# Nanobody variants against a GYD domain-containing protein

The target is a GYD domain-containing protein from Nitrosopumilales.

Target sequence: MATYGVYGSHTTEACPLNHKENRMAVIESGPLFKQAAESAGVKVLAQYHSGLEHTFLWVLDAKDAQTIETLMIQTGVTKFNALRIVPVFTFEHVIEICKKMEEQS

Starting nanobody, numbered sequentially along the chain: EVQLVESGGGVVQPGGSLRLSCAASGFTISSYYMHWVRQAPGKGPEWVSSILWFADSTIYADSVKGRFTISRDNSKNTLYLQMNSLRPEDTALYYCARTSGGYFWGGGPRNNYDYSSQGTLVTVSS

Predicted complex (target, then binder):
């Protein structure tokens, strides 16, 4: 299991605020994403969106990035969003690495 | 020819259990989003549960979560719904359905099913 940042974006035209079909998909399927994720072994840690930038950041625990990609396709997130899946660490982990580097130098 | 044939309905007392089956022919159920839908007397269709193609991922309506379990047996090309802790409000005609290929969520009452079974009646009463 590892933590991933999933950075998504869509066009202004495709935004659920401006596009009825995509808005209905969010209303009907959005609340079900957590169930689908957990059933596939993916834990949802956070989900945040920017309506002004037309982007979102979801923080997920998963086995690997391929599991996340397949989940996003299956759940329909990729219907109108382009995604980047990036391994991430806590800031506490970064501090720990920095301390270890100082010990070795 | 695509066919879906369901079975397993009947009359049970509150708190009882039933297992519904839906035998599919003309397609491979593991390649599709598969669903259970119910229609109570005098009401419109209500989505119950779906099983997705990746990881056999499952989703449930809030009204049945924790009591019902959707599953499938790919060797028998058959979809199942195990219904436990049944309540009078679960009384309905239950049918299985398939979402047409490609890219789509299986949840919610506005699902676009391309094939549905005829339905099996489940009655929960004393």
């Amino acid at each position: 299991m590892a933590t991933y940042g999933v950075y998504g974006s869509h066009t202004t035209e495709a935004c659920p605020l401006n596009h009825k079909e995509n808005r209905m998909a969010v209303i009907e399927s959005g609340p079900l994403f957590k169930q689908a994720a957990e059933s596939a072994g993916v834990k949802v840690l956070a989900q945040y969106h920017s309506g002004l930038e037309h982007t979102f950041l979801w923080v997920l625990d998963a086995k690997d990035a391929q599991t996340i990609e397949t989940l996003m396709i299956q759940t329909g997130v990729t219907k109108f969003n382009a995604l980047r899946i990036v391994p991430v660490f806590t800031f506490e982990h970064v501090i720990e690495i920095c301390k270890k580097m100082e010990e070795q130098s | 020819e695509v066919q879906l044939v369901e079975s397993g309905g009947g009359v049970v007392q509150p708190g009882g259990s039933l297992r519904l089956s839906c035998a599919a022919s003309g397609f491979t159920i593991s390649s599709y989003y598969m669903h259970w839908v119910r229609q109570a007397p005098g009401k419109g269709p209500e989505w119950v549960s779906s099983i997705l193609w990746f990881a056999d991922s499952t989703i449930y309506a809030d009204s049945v979560k924790g009591r019902f379990t959707i599953s499938r047996d790919n060797s028998k090309n058959t979809l199942y719904l195990q219904m436990n802790s049944l309540r009078p409000e679960d009384t309905a005609l239950y049918y299985c359905a398939r979402t047409s290929g490609g890219y789509f969520w299986g949840g919610g009452p506005r699902n676009n099913y391309d094939y549905s079974s005829q339905g099996t009646l489940v009655t929960v009463s004393s």

Every structure and every shift in binding described here comes from prediction, not from measurement.

## CDR2 and the target helix around Q74

Trial 1 makes the change F54Q in the binder's CDR2, and it ranks lower than the starting design, which remains the incumbent. F54 rests against target T67 and T70, and its backbone hydrogen-bonds to target Q74. The variant cannot be placed reliably on the target, so its contacts are unknown. In this setting, glutamine may cover the threonines less well than an aromatic ring.

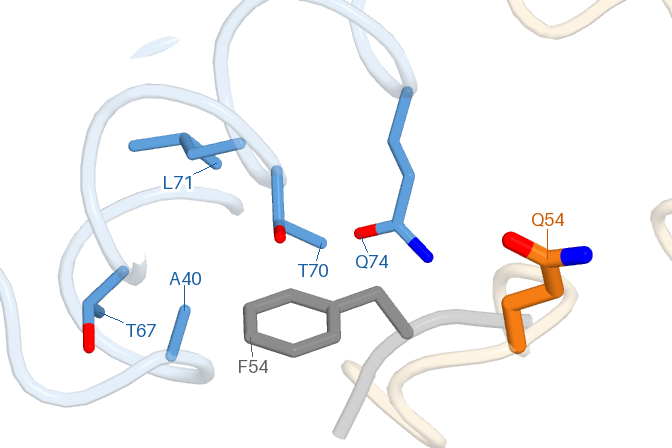
F54Q, with the old side chain in gray, the new one in orange, and target residues including T67, T70 and Q74 in blue. Dashes in these pictures mark polar contacts in a single prediction; the description keeps to bonds found in a majority of the models.

Trial 2 combines F54H, W105Q and R110L, and the predicted effect is strongly negative. In the incumbent, W105 lies against target S29 and T75, while R110 contacts target M24 and forms a salt bridge with E28. Glutamine lacks tryptophan's broad surface, and leucine cannot pair with a charge. With no trustworthy pose and three simultaneous changes, the loss cannot be assigned to any one of them.

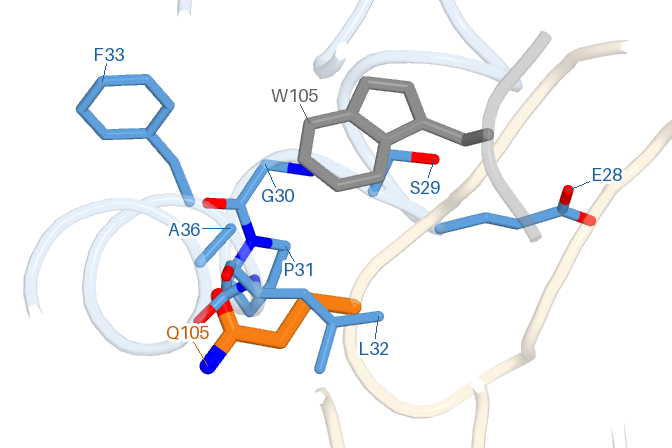
W105Q near target S29, L32 and F33, with the variant laid onto the earlier design's pose.

Trial 3 tests F54H alone, and it ranks worse. Again no dependable pose shows what becomes of the contacts with target T67 and T70. Histidine keeps a ring but is polar, like glutamine, suggesting that the starting loop prefers a hydrophobic residue here. The drop is smaller than in trial 2, so W105Q, R110L or both probably add to that loss.

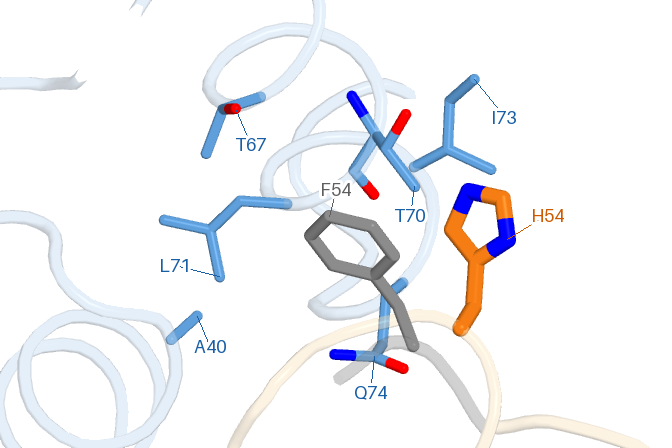
F54H near target T67, T70 and Q74, with the variant laid onto the earlier design's pose.

In trial 4, the CDR3 change Y103F leaves the ranking essentially unchanged and is not kept. Y103 sits against target G76 and K79 and hydrogen-bonds to the G76 backbone. Phenylalanine, which lacks the hydroxyl, only grazes target I73, Q74 and G76. That hydrogen bond seems to contribute little overall, perhaps because water can satisfy the same groups.

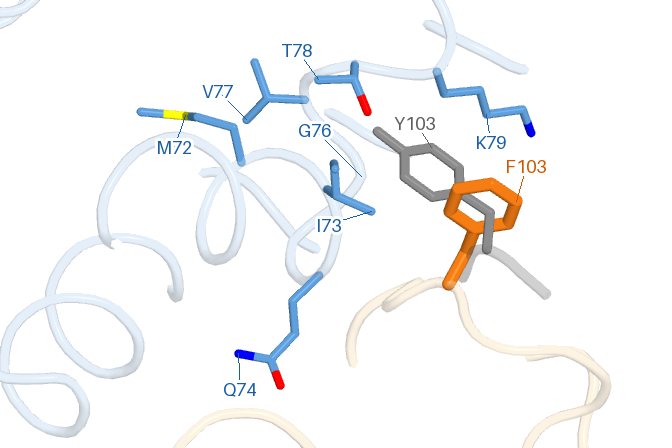
Y103F beside target I73, Q74, G76 and K79.

Trial 5 brings together F54Q, A55L and S57I in CDR2. The variant ranks far higher and becomes the incumbent. Q54 keeps the backbone hydrogen bond to target Q74, adds one through its side chain, and lies against T70 and Q74. L55 contacts target T70, where alanine met A40. I57 gives up serine's hydrogen bond to the target A36 backbone and settles against A36, A40 and L71, a nonpolar patch suited to its branched hydrocarbon.

The pose also shifts. Binder Y103 reaches target A25 and binder F104 reaches target S29, while binder W53 and I59 leave target T70 and L32, respectively. Since F54Q alone ranks lower, the gain probably depends on one or both aliphatic changes, although neither is isolated. A change that is unfavorable in one background can belong to a favorable combination.

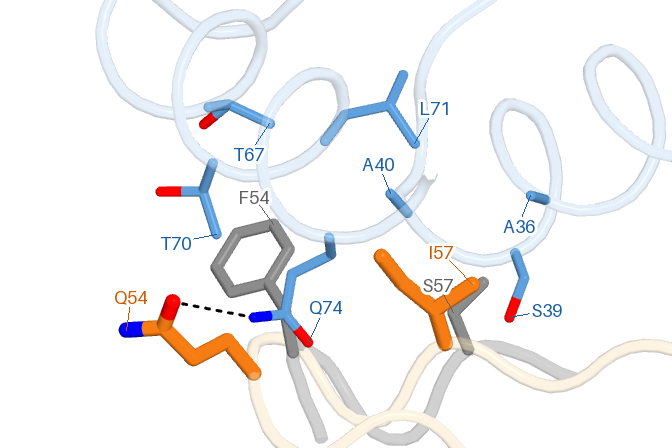
F54Q and S57I with target A36, A40, T70, L71 and Q74.

## Where CDR2 and CDR3 flank target Q74 to K79

Trial 6 introduces Y103W, which ranks about level with the incumbent and is set aside. Y103 now contacts target A25 and K79, and tryptophan keeps both while adding G76. Together with Y103F, this suggests that the choice of aromatic ring matters little here.

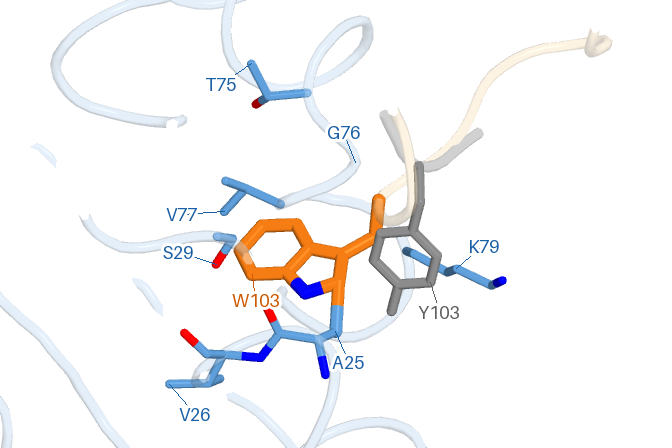
Y103W among target A25, G76 and K79.

For G107Y, in trial 7, the predicted effect is neutral, and glycine stays. Neither residue makes a persistent contact with the target, so the added ring apparently finds nothing to engage.

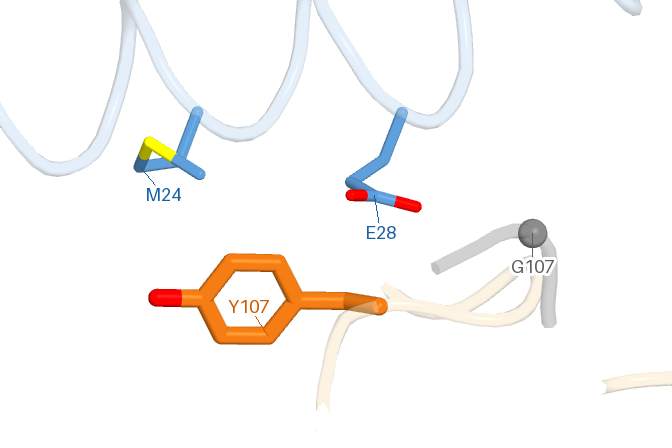
G107Y with target M24 and E28, the old binder laid onto the new pose.

Trial 8, W53K in CDR2, is expected to enhance affinity and is carried forward. W53 leans on target Q74 and hydrogen-bonds to it through the binder's backbone. Lysine retains only the backbone bond, and neighboring binder Q54 loses its side-chain bond to Q74. These contacts do not explain the gain, but they suggest that the large ring is dispensable in this pose.

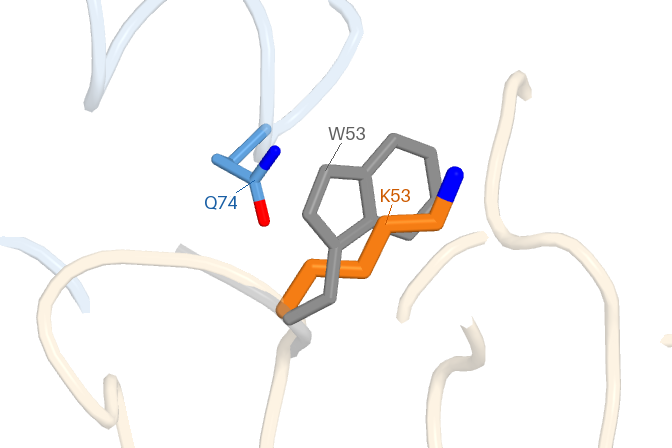
W53K next to target Q74.

Trial 9 joins Q54T, Y103F and W105G, and ranks lower than the incumbent. T54 hydrogen-bonds to target Q74 but loses glutamine's packing against T70 and Q74. F103 keeps target A25 and K79 and adds G76, while losing E21 and a hydrogen bond to N22.

The largest difference is at binder position 105. By now W105 spans target S29, L32, F33, A36 and T75, bridging two helices, and hydrogen-bonds to the T75 backbone. Glycine holds none of these contacts, although binder F104 gains target A36. Removing tryptophan is a plausible main cause, but this trial does not isolate it.

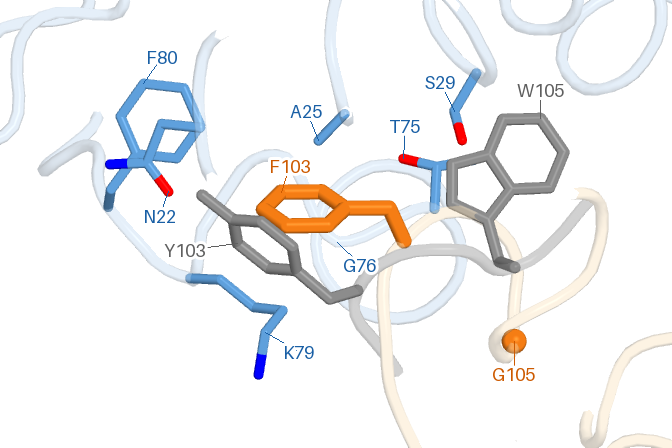
Y103F and W105G with target A25, S29, T75 and K79.

Trial 10 makes the single CDR2 change L52D and ranks far worse. L52 rests on target Q74. Aspartate still touches Q74 and even hydrogen-bonds to it, but binder K53 and Q54 both lose their backbone bonds to that residue, and Q54 also loses its packing there. A charge in this close fit probably carries a cost for shedding water and disturbs the loop. A new hydrogen bond has to be weighed against what its neighbors give up.

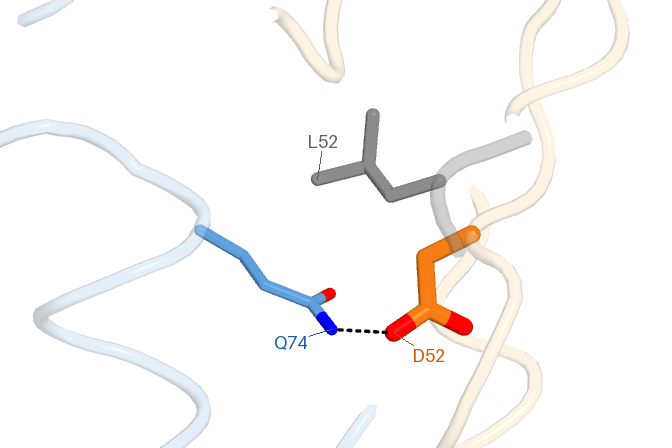
L52D beside target Q74.

## The CDR3 region and the target helix around E28

In trial 11, F104L makes no appreciable difference to the ranking, so the incumbent stands. F104 lies along target M24, A25 and E28, whereas leucine meets S29 on the same helix. The position seems to tolerate either hydrophobic side chain.

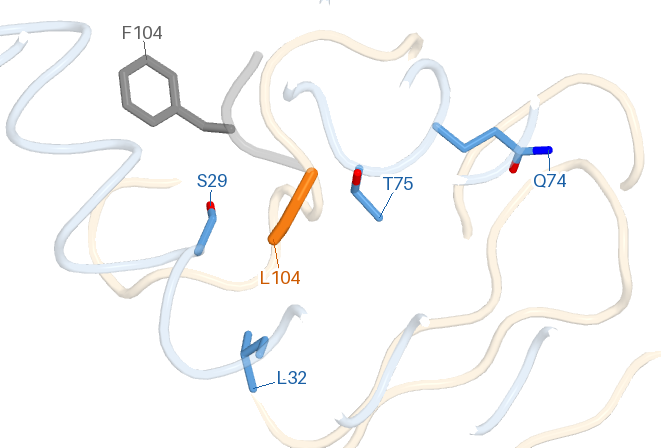
F104L near target S29, L32 and T75, with the old binder laid onto the new pose.

Trial 12 tries Y103M, and the predicted effect is positive, making this the incumbent. Methionine preserves tyrosine's contacts with target E21, A25 and K79, drops the hydrogen bond to N22, and reaches F80. New hydrogen bonds run from the backbones of binder M103 and W105 to target S29, and from that of binder R110 to target E28. A flexible, unbranched side chain may fit where the three aromatic residues cannot, allowing the whole loop to seat more closely.

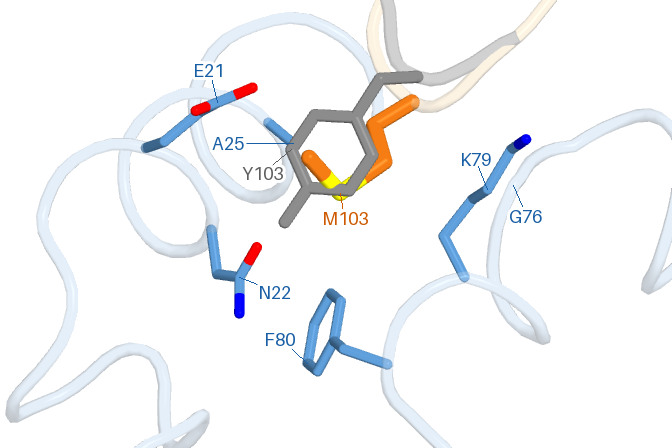
Y103M among target E21, A25, K79 and F80.

Trial 13 combines G102S, G107F and G108R, and the variant ranks worse. Each glycine makes only glancing contact: G102 with target T75, G76 and K79, G107 with target L32, and G108 with target E28. Afterward, S102 has no stable partner, R108 brushes target E28 and S29, and F107 lies against target S29, L32, A36 and T75.

The pose moves, bringing binder I57 onto target L71 and binder F104 onto target K79. Meanwhile, M103 loses target E21 and A25 and its backbone bond to S29. The added contacts apparently fail to make up for unseating the loop.

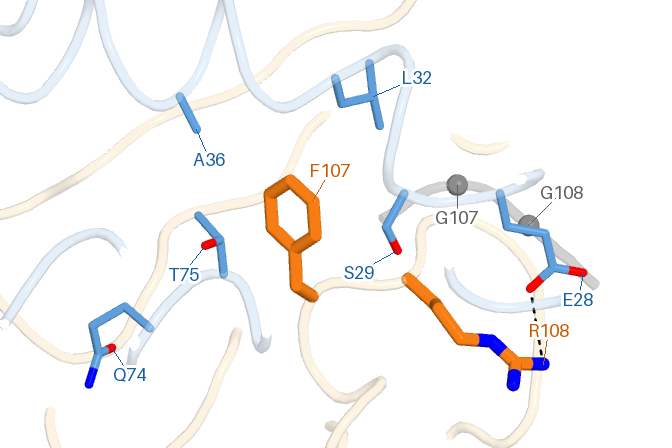
G107F and G108R near target E28, S29, L32 and A36, with the old binder laid onto the new pose.

Trial 14 isolates G108R, which is expected to reduce affinity. Where glycine skims target E28, arginine rests on L32, and binder I57 again gains target L71. However, binder P109 loses its contact with target E28, and binder R110 loses its backbone bond to it. Glycine may permit a turn that keeps both neighbors against the helix.

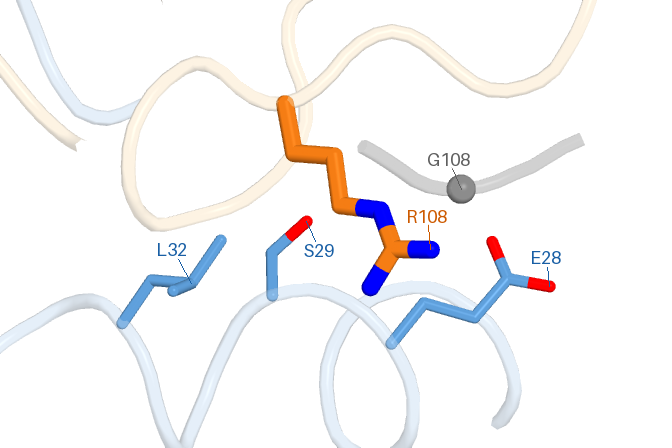
G108R with target E28, S29 and L32, the old binder laid onto the new pose.

G102S on its own, in trial 15, also ranks lower. Glycine's faint contacts with target T75, G76 and K79 give way to an equally faint one with I73. The larger effect is next door, where binder M103 loses target E21, A25 and F80. Even a small side chain at position 102 seems to interfere with placing the methionine.

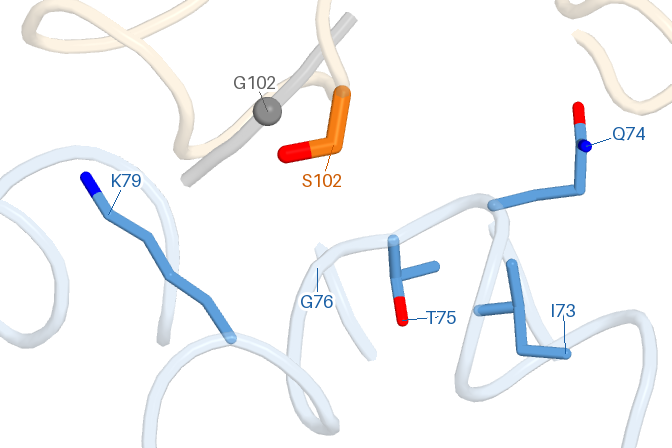
G102S near target I73, T75, G76 and K79.

Trial 16 makes the change P109N, with a negative predicted effect. Proline sits against target E28, while asparagine finds no lasting contact. Binder M103 and F104 both lose target E21, and binder W105 loses its backbone bond to target S29. Proline restricts the backbone, so it may hold the loop in a shape that supports these contacts.

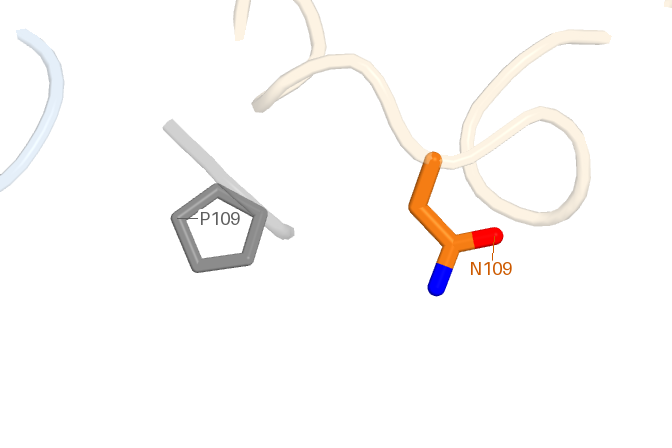
P109N, with the old binder laid onto the new pose and no target residue close enough to be drawn.

## The whole interface

The best design overall is the incumbent from trial 12. It carries W53K, F54Q, A55L, S57I and Y103M, ranks far higher than the start, and has a confidently predicted interface.

Final sequence: EVQLVESGGGVVQPGGSLRLSCAASGFTISSYYMHWVRQAPGKGPEWVSSILKQLDITIYADSVKGRFTISRDNSKNTLYLQMNSLRPEDTALYYCARTSGGMFWGGGPRNNYDYSSQGTLVTVSS

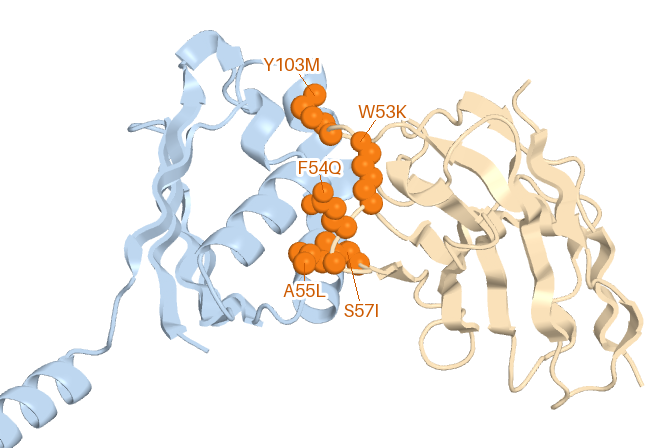
The final complex, with the target in pale blue, the binder in pale orange, and the side chains that differ from the start as orange spheres.

Around target Q74, the predictions favor a nonpolar L52 and intact backbone hydrogen bonds from binder positions 53 and 54, with lysine preferred to tryptophan at 53. They favor aliphatic L55 and I57, facing target T70 and the A36 and A40 patch, as a set with Q54. Binder Y33, W47, T58, I59, Y60 and K65 add contacts with target Q74 and the stretch from L32 to S39, although no trial tests them.

Across the rest of the site, the predictions favor flexible M103 reaching target F80 and a hydrophobic residue at binder position 104. The modelled interface also relies on W105 bridging the helices and positively charged R110 pairing with target E28, though both are replaced only in combinations. Binder G102, G108 and P109 are best retained, probably because they shape the loop.

The predictions argue against aspartate at binder position 52, a polar replacement at 54 without the accompanying CDR2 changes, and stripping the ring from 105. They also disfavor changes that gain a local contact while pulling neighboring backbone hydrogen bonds away from target Q74, S29 or E28.